Target, a Peptidase M15A C-terminal domain-containing protein from Aurantimonas coralicida: MSKPSPHFSWAEFACNDGTAYPQEWRATRAVKLAAVLEDLRAFLGDGPLSVGSVFRTPDWNKLNGGAKASQHLRGRAADCYPPRPTGQRKRLIRSKFHRLAREFARIDPRVGAIGLYRWGVHLDTRARKNGRLVVWNQVSAGTAMHDGKRETSA

Starting design, a 66-residue minibinder: MPPLSPEDRERQAIFRRYPRRRIREAREAGSPAEFAEVRAIIENIARYYPEVLRDDLAEYLRLLRR

Predicted structure:
């Protein structure tokens, strides 16, 4: 399988420390996650959807302040964000992205959790408990993307 | 019937594309698991966004029956 899906690559699924997305999960976890990302992309209107992090090694996750039980460690999570707009529409595009991504997550049972951040959303395919979607909101906290992809900071 | 809010009108337009596409894909695959996922999607829409189903529910139920 040369790509996990038409619009996403194995390079995007790799850990940002350079470690490849684990071979043993490519036909299972990655297929499910990539299908979800393709459907989210279509739900958003078939525009570009950026993925900044999927798989994380334990060391990389710890180094970047990720939770010990992070679904990124299991290859089931993706940090997604819209194309970076410039100018006067930036806040509107971000607000619409958050709303639509949360709506998608609510209605599609393959999504088990969504976290809202200033940069975009964390989305993962953990199994839902009692049909409930896990949701958290860190937009006001300004938390950088876990993975060393934060903007230049002090 | 009160008119849909602007937000609900936009939501309805998006929801008309997504469940119909997923139903079509489930029919092409012939997959009971994919039909179950689509039924769950429609149930979740009814739970969270019932206003956007008021024009589409009968259509979704018809499409799921084949």

The site centers on the target's hydrophobic F43, L100, F104 and I107, bordered by acidic D39, E103 and D108 and basic K96, R99, R106 and R110. The binder meets it with two helices and a loop. All structures and outcomes here are computed predictions, and none has been tested experimentally.

Each trial alters the working design, the best so far. Substitutions always refer to the binder.

## Trial 1: position 15

Q: F15, in the binder's first helix, packs against the target's F43 and I107. What does F15→W do?

A: The substitution is computed to be unfavorable and is dropped. The model cannot place the variant with confidence, perhaps because tryptophan's larger ring system crowds this spot.

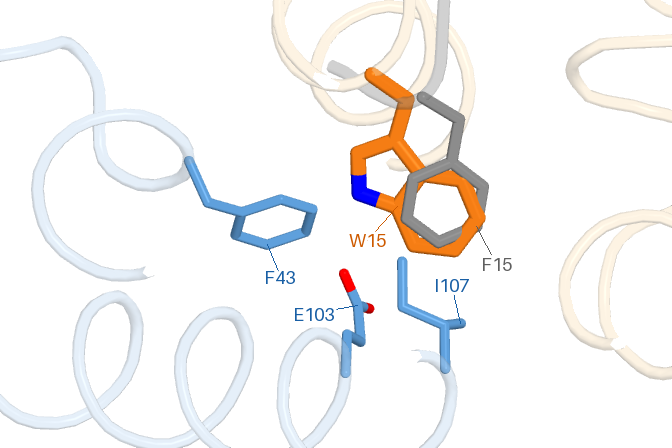
F15→W beside the target's F43, E103 and I107, with the old side chain gray, the new one orange and target residues blue. Here and below, any dashes link polar atoms that lie close in one sampled model; the description keeps to bonds found in a majority of the models.

## Trial 2: position 18

Q: Y18, also in the first helix, lies against the target's D39, F43, F104 and I107 and hydrogen-bonds to D108. How does Y18→H fare?

A: Histidine is predicted to be strongly deleterious, so Y18 stays. No reliable pose emerges. A smaller, more polar ring probably covers the hydrophobic patch less well.

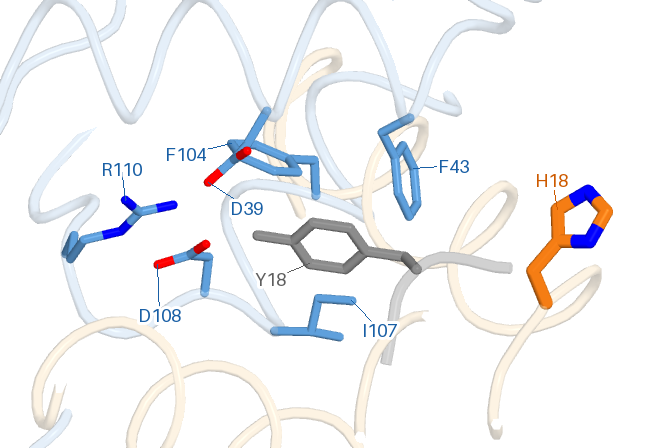
Y18→H, overlaid on the earlier pose, near the target's D39, F43, F104, I107 and D108.

## Trial 3: position 18

Q: Y18 touches the target's acidic D39 and D108 as well as its hydrophobic patch. What about the positive charge of Y18→R?

A: This is computed to be highly unfavorable and is discarded. The binder's placement becomes uncertain, suggesting that a charge suited to the acidic edge cannot replace a ring on the hydrophobic center.

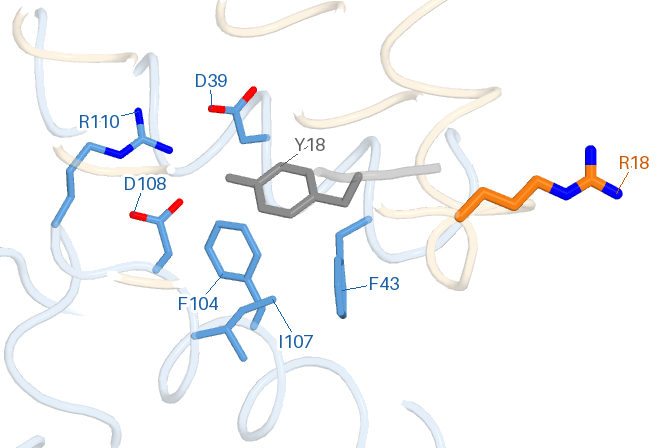
Y18→R, overlaid on the earlier pose, near the target's D39, F43, F104, I107 and D108.

## Trial 4: position 48

Q: Y48, in the second helix, rests against the target's R106. What follows from Y48→D?

A: The substitution is predicted to be strongly beneficial and enters the working design. D48 still touches R106. A negative charge plausibly suits that arginine, although no salt bridge appears.

The first helix's contacts also change. R17 gains a hydrogen bond to the backbone of the target's F43, and Y18 and R21 reach A42. Meanwhile Y18 loses F104 and its bond to D108, and R21 loses a salt bridge to D39. The gain may therefore not be purely local.

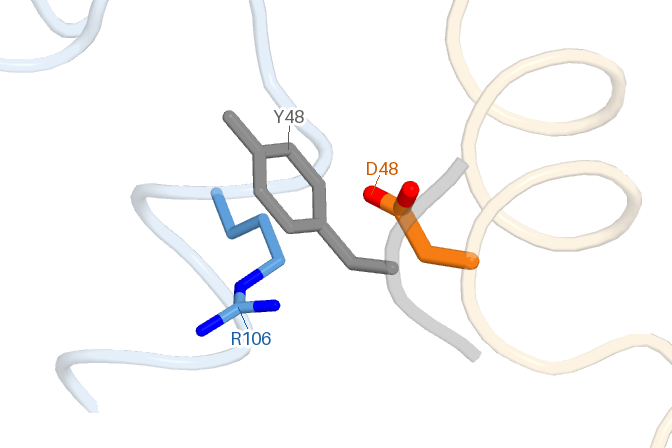
Y48→D beside the target's R106.

## Trial 5: positions 22 and 49

Q: R22, in the first helix, forms a salt bridge with the target's D39 and sits near R110. Y49, in a loop, touches the target's E103. How do R22→E and Y49→W do together?

A: The pair is computed to be very unfavorable, and neither is kept. There is no dependable pose to inspect. Glutamate could repel D39, but the bulkier tryptophan may share the blame.

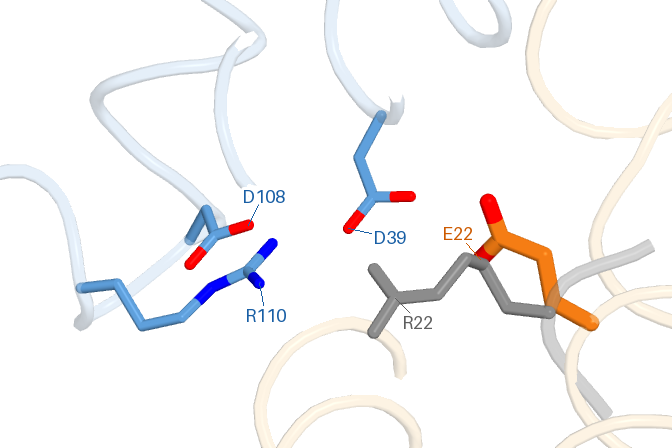
R22→E, overlaid on the earlier pose, near the target's D39, D108 and R110.

## Trial 6: position 10

Q: E10, in the first helix, makes salt bridges with the target's K96 and R99. What is the effect of E10→Q?

A: Glutamine is predicted to be severely deleterious, and E10 remains. The model no longer settles on a pose. Since glutamine has nearly the same shape as glutamate, the missing negative charge is the likely cause.

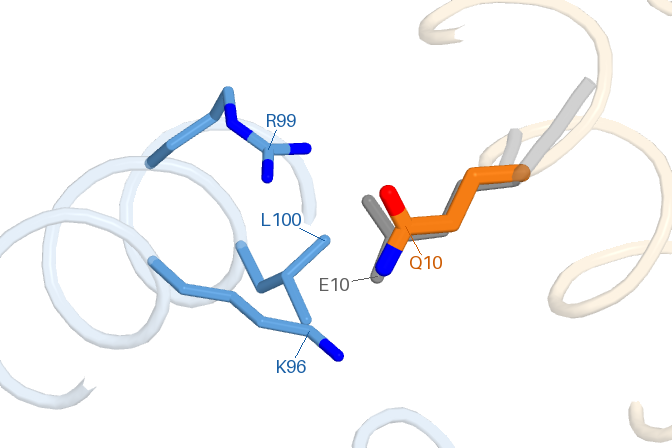
E10→Q, overlaid on the earlier pose, near the target's K96, R99 and L100.

## Trial 7: positions 11 and 22

Q: In the first helix, R11 forms a salt bridge with the target's E103, as R22 does with D39. What comes of R11→N with R22→H?

A: Together they are computed to be strongly unfavorable and are set aside. No trustworthy pose results. Both replacements are shorter and largely uncharged, so lost charge pairing is plausible, though their effects cannot be separated.

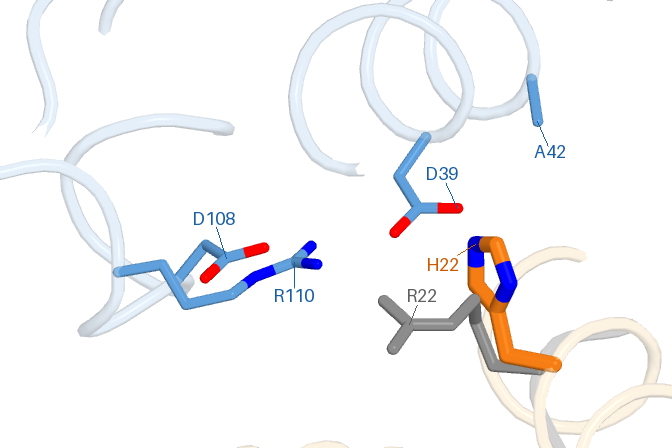
R22→H, overlaid on the earlier pose, near the target's D39, A42, D108 and R110.

## Trial 8: positions 5 and 7

Q: S5, in a loop, has no lasting target contact. E7, in the first helix, packs against the target's R99 and forms a salt bridge with it. How do S5→T and E7→I fare?

A: The combination is predicted to be neutral, leaving the working design unchanged. T5 makes no steady contact, while I7 lies against R99 without a salt bridge. Charge seems to matter less here than at position 10.

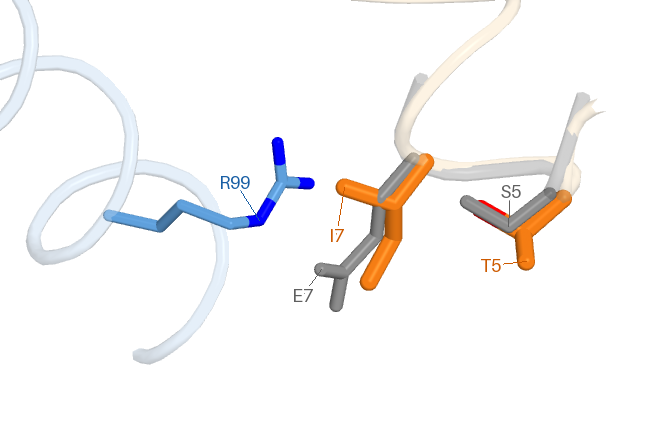
S5→T and E7→I, shown with the target's R99.

## Trial 9: position 15

Q: In the working design, F15 packs against the target's F43. What does F15→M do?

A: Methionine is computed to be favorable and is carried forward. M15 keeps F43 and also reaches E103. Elsewhere, Y18 recovers F104 and its hydrogen bond to D108, and R11 touches R99. Some contacts fade, including E7's packing on R99 and E10's salt bridge to it.

A slim, flexible hydrophobic chain may fit here more easily than a rigid ring, which would also agree with the tryptophan result.

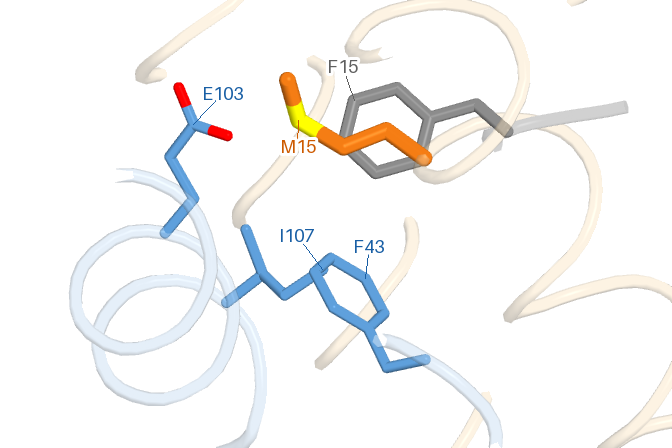
F15→M beside the target's F43, E103 and I107.

## Trial 10: position 9

Q: R9 sits in the first helix without a steady target contact. What happens with R9→Q?

A: The change is predicted to be neutral and is not adopted. Q9 likewise stays clear of the target, which probably explains the tolerance. Neighboring D8 gains a salt bridge to the target's R99, with no evident benefit.

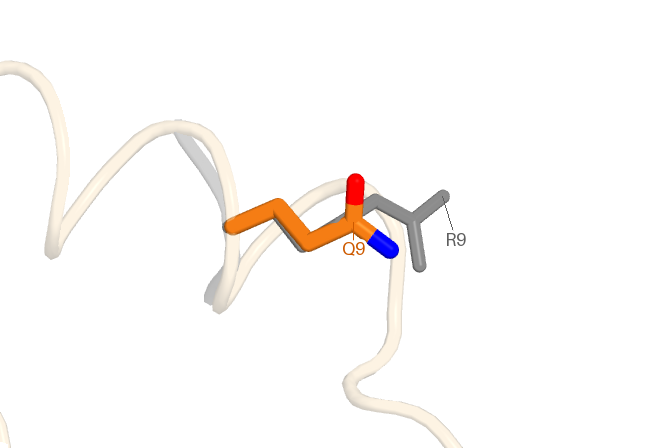
R9→Q, with no target residue close enough to draw.

## Trial 11: positions 19 and 35

Q: Neither P19, in the first helix, nor F35, in the second, consistently touches the target. How do P19→V and F35→K perform?

A: The pair is predicted to be beneficial, and both join the working design. Neither new residue makes a steady contact, but E7 regains its packing on the target's R99 and E10 its salt bridge there, while R11 loses that packing.

Direct contacts do not explain this result. Replacing proline may regularize the helix, and lysine may suit an exposed position, but neither can be credited alone.

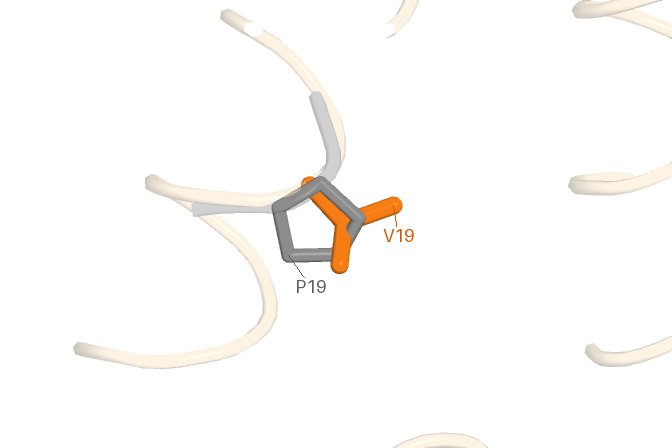
P19→V, with no target residue close enough to draw.

## Trial 12: positions 15 and 17

Q: M15 now contacts the target's F43, E103 and I107, while nearby R17 only grazes A42 and F43. What results from M15→D with R17→W?

A: These substitutions are computed to be unfavorable and are left behind. D15 forms a salt bridge with the target's R106, but gives up F43 and I107 and sits against the like charge of E103. W17 packs on A42, and the binder's I14 loses L100. The lost hydrophobic packing may outweigh the new salt bridge, although W17 could also contribute.

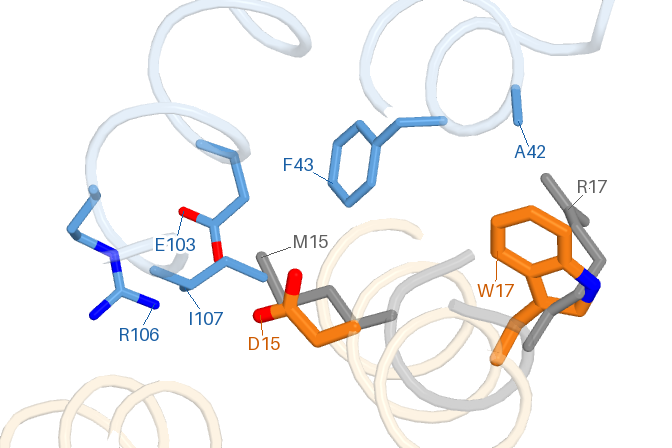
M15→D and R17→W beside the target's A42, F43, E103, R106 and I107.

## Trial 13: positions 7 and 66

Q: E7 pairs with the target's R99 but also lies near the negative E103. The terminal R66 has no regular target contact. What do E7→I and R66→A do?

A: Their joint effect is predicted to be neutral, so neither is retained. I7 keeps the packing on R99, and A66 stays off the interface. Losing an attraction and a repulsion together may roughly balance out.

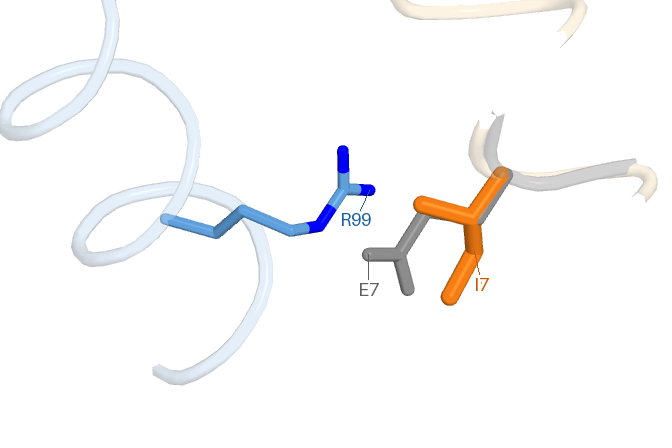
E7→I beside the target's R99.

## Trial 14: positions 7 and 22

Q: E7 pairs with the target's R99, and R22 now forms salt bridges with D39 and D108. How does E7→R fare alongside R22→W?

A: This variant is computed to be highly unfavorable and is rejected. Its pose is uncertain. R7 might repel R99, and W22 cannot form salt bridges, but this trial does not tell the two apart.

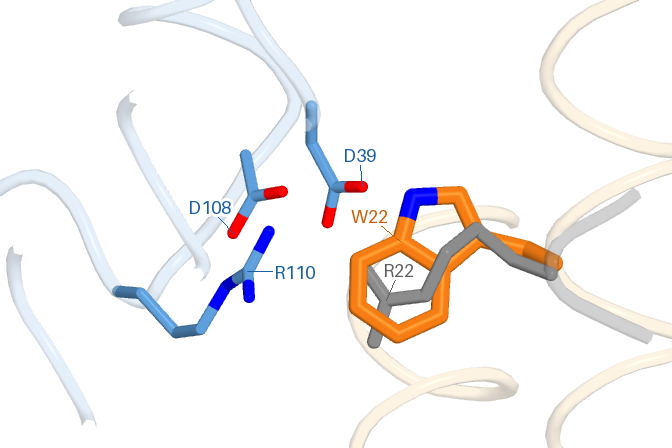
R22→W, overlaid on the earlier pose, near the target's D39, D108 and R110.

## Trial 15: positions 7 and 40

Q: E7 lies against the target's R99, and A40, in the second helix, against P109. What about E7→K with A40→Q?

A: The outcome is predicted to be neutral, and the working design stands. K7 packs on R99 despite their like charges, and Q40 still touches P109. Position 7 appears to tolerate even a charge reversal, which casts suspicion on W22 in the previous trial.

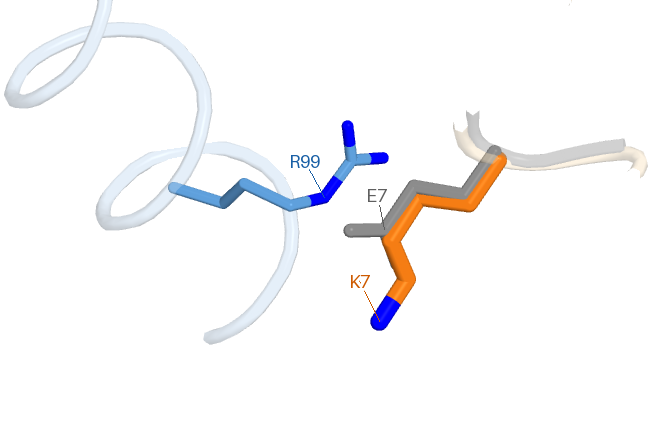
E7→K beside the target's R99.

## Trial 16: position 18

Q: Y18 covers the target's D39, F43, F104 and I107 and now hydrogen-bonds to D108 and R110. What does the hydrophobic Y18→L do?

A: Leucine is predicted to be strongly deleterious and is not kept. L18 holds on to D39 and F43 but loses F104, I107 and the hydrogen bonds. The binder's I41 also loses I107, and Y49 loses E103. Taken with histidine and arginine, this suggests that the position needs tyrosine's combination of a broad ring and a polar tip.

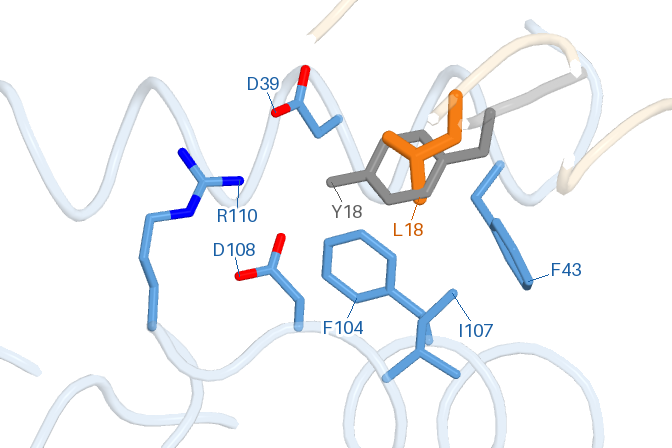
Y18→L near the target's D39, F43, F104, I107, D108 and R110.

## Trial 17: position 22

Q: R22 pairs with the target's D39 and D108 while lying near the positive R110. What is the effect of R22→W alone?

A: The substitution is computed to be very unfavorable, so arginine stays. The model finds no convincing placement. W22 is thus sufficient to account for trial 14. Every variant replacing R22 has fared badly, consistent with a need for a long, positive side chain beside these aspartates.

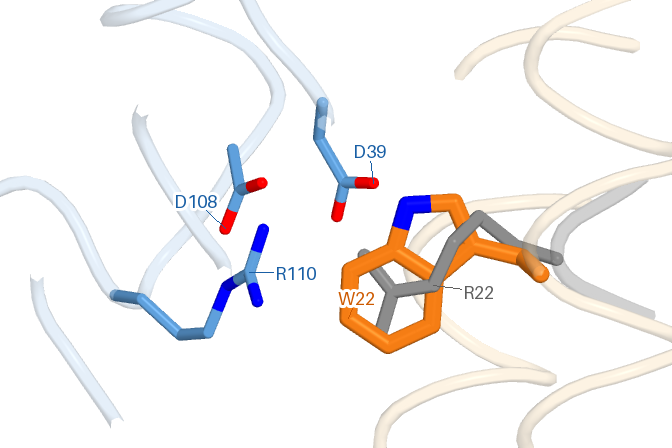
R22→W alone, overlaid on the earlier pose, near the target's D39, D108 and R110.

## Trial 18: position 49

Q: Y49 packs against the target's E103, R106 and I107. What happens when Y49→F removes its hydroxyl?

A: Phenylalanine is predicted to be neutral and is not carried forward. F49 touches the same residues, so the ring seems to do the work.

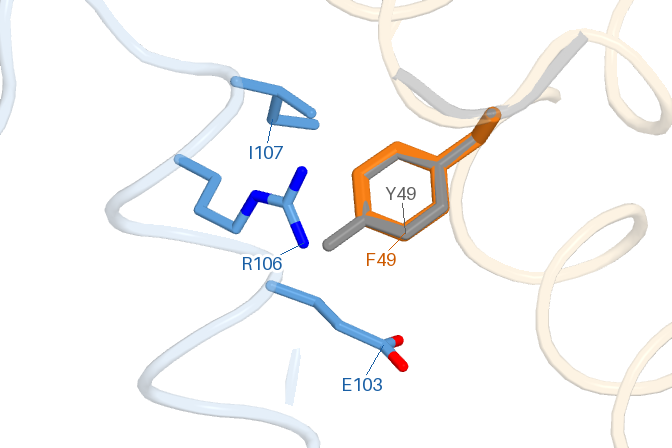
Y49→F beside the target's E103, R106 and I107.

## The resulting design

The best design comes from trial 11 and carries F15→M, P19→V, F35→K and Y48→D. It is computed to be far more favorable than the starting design, and its interface is modelled with confidence.

Final sequence: MPPLSPEDRERQAIMRRYVRRRIREAREAGSPAEKAEVRAIIENIARDYPEVLRDDLAEYLRLLRR

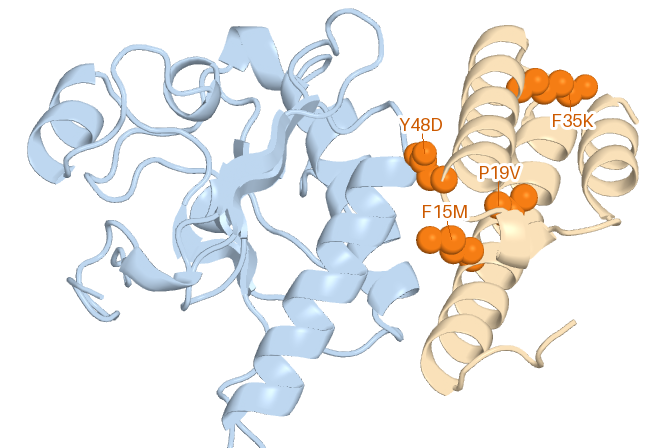
The whole final complex, with the target pale blue, the binder pale orange and side chains that differ from the start as orange spheres.

## What this target wants

The predictions favor hydrophobic cover over the target's F43, L100, F104 and I107. Binder position 18 does best with tyrosine, and position 15 with flexible methionine. I14, I41 and I45 complete this packing, and N44 hydrogen-bonds to the backbone of the target's I107, although these positions were never varied. Position 49 accepts tyrosine or phenylalanine.

Around that center, the predictions favor matched charges: binder E10 facing the target's K96 and R99, R22 facing D39 and D108, and D48 beside R106. R11 pairs with the target's E103, but was only changed together with R22. Binder positions 7, 9 and 40 appear more forgiving, and V19 with K35 helps as a pair from outside the interface.

The modelled results argue against replacing Y18, removing the charge of E10 or R22, or putting tryptophan at position 15. Aspartate at 15 is also suspect, though it was only tried alongside another substitution.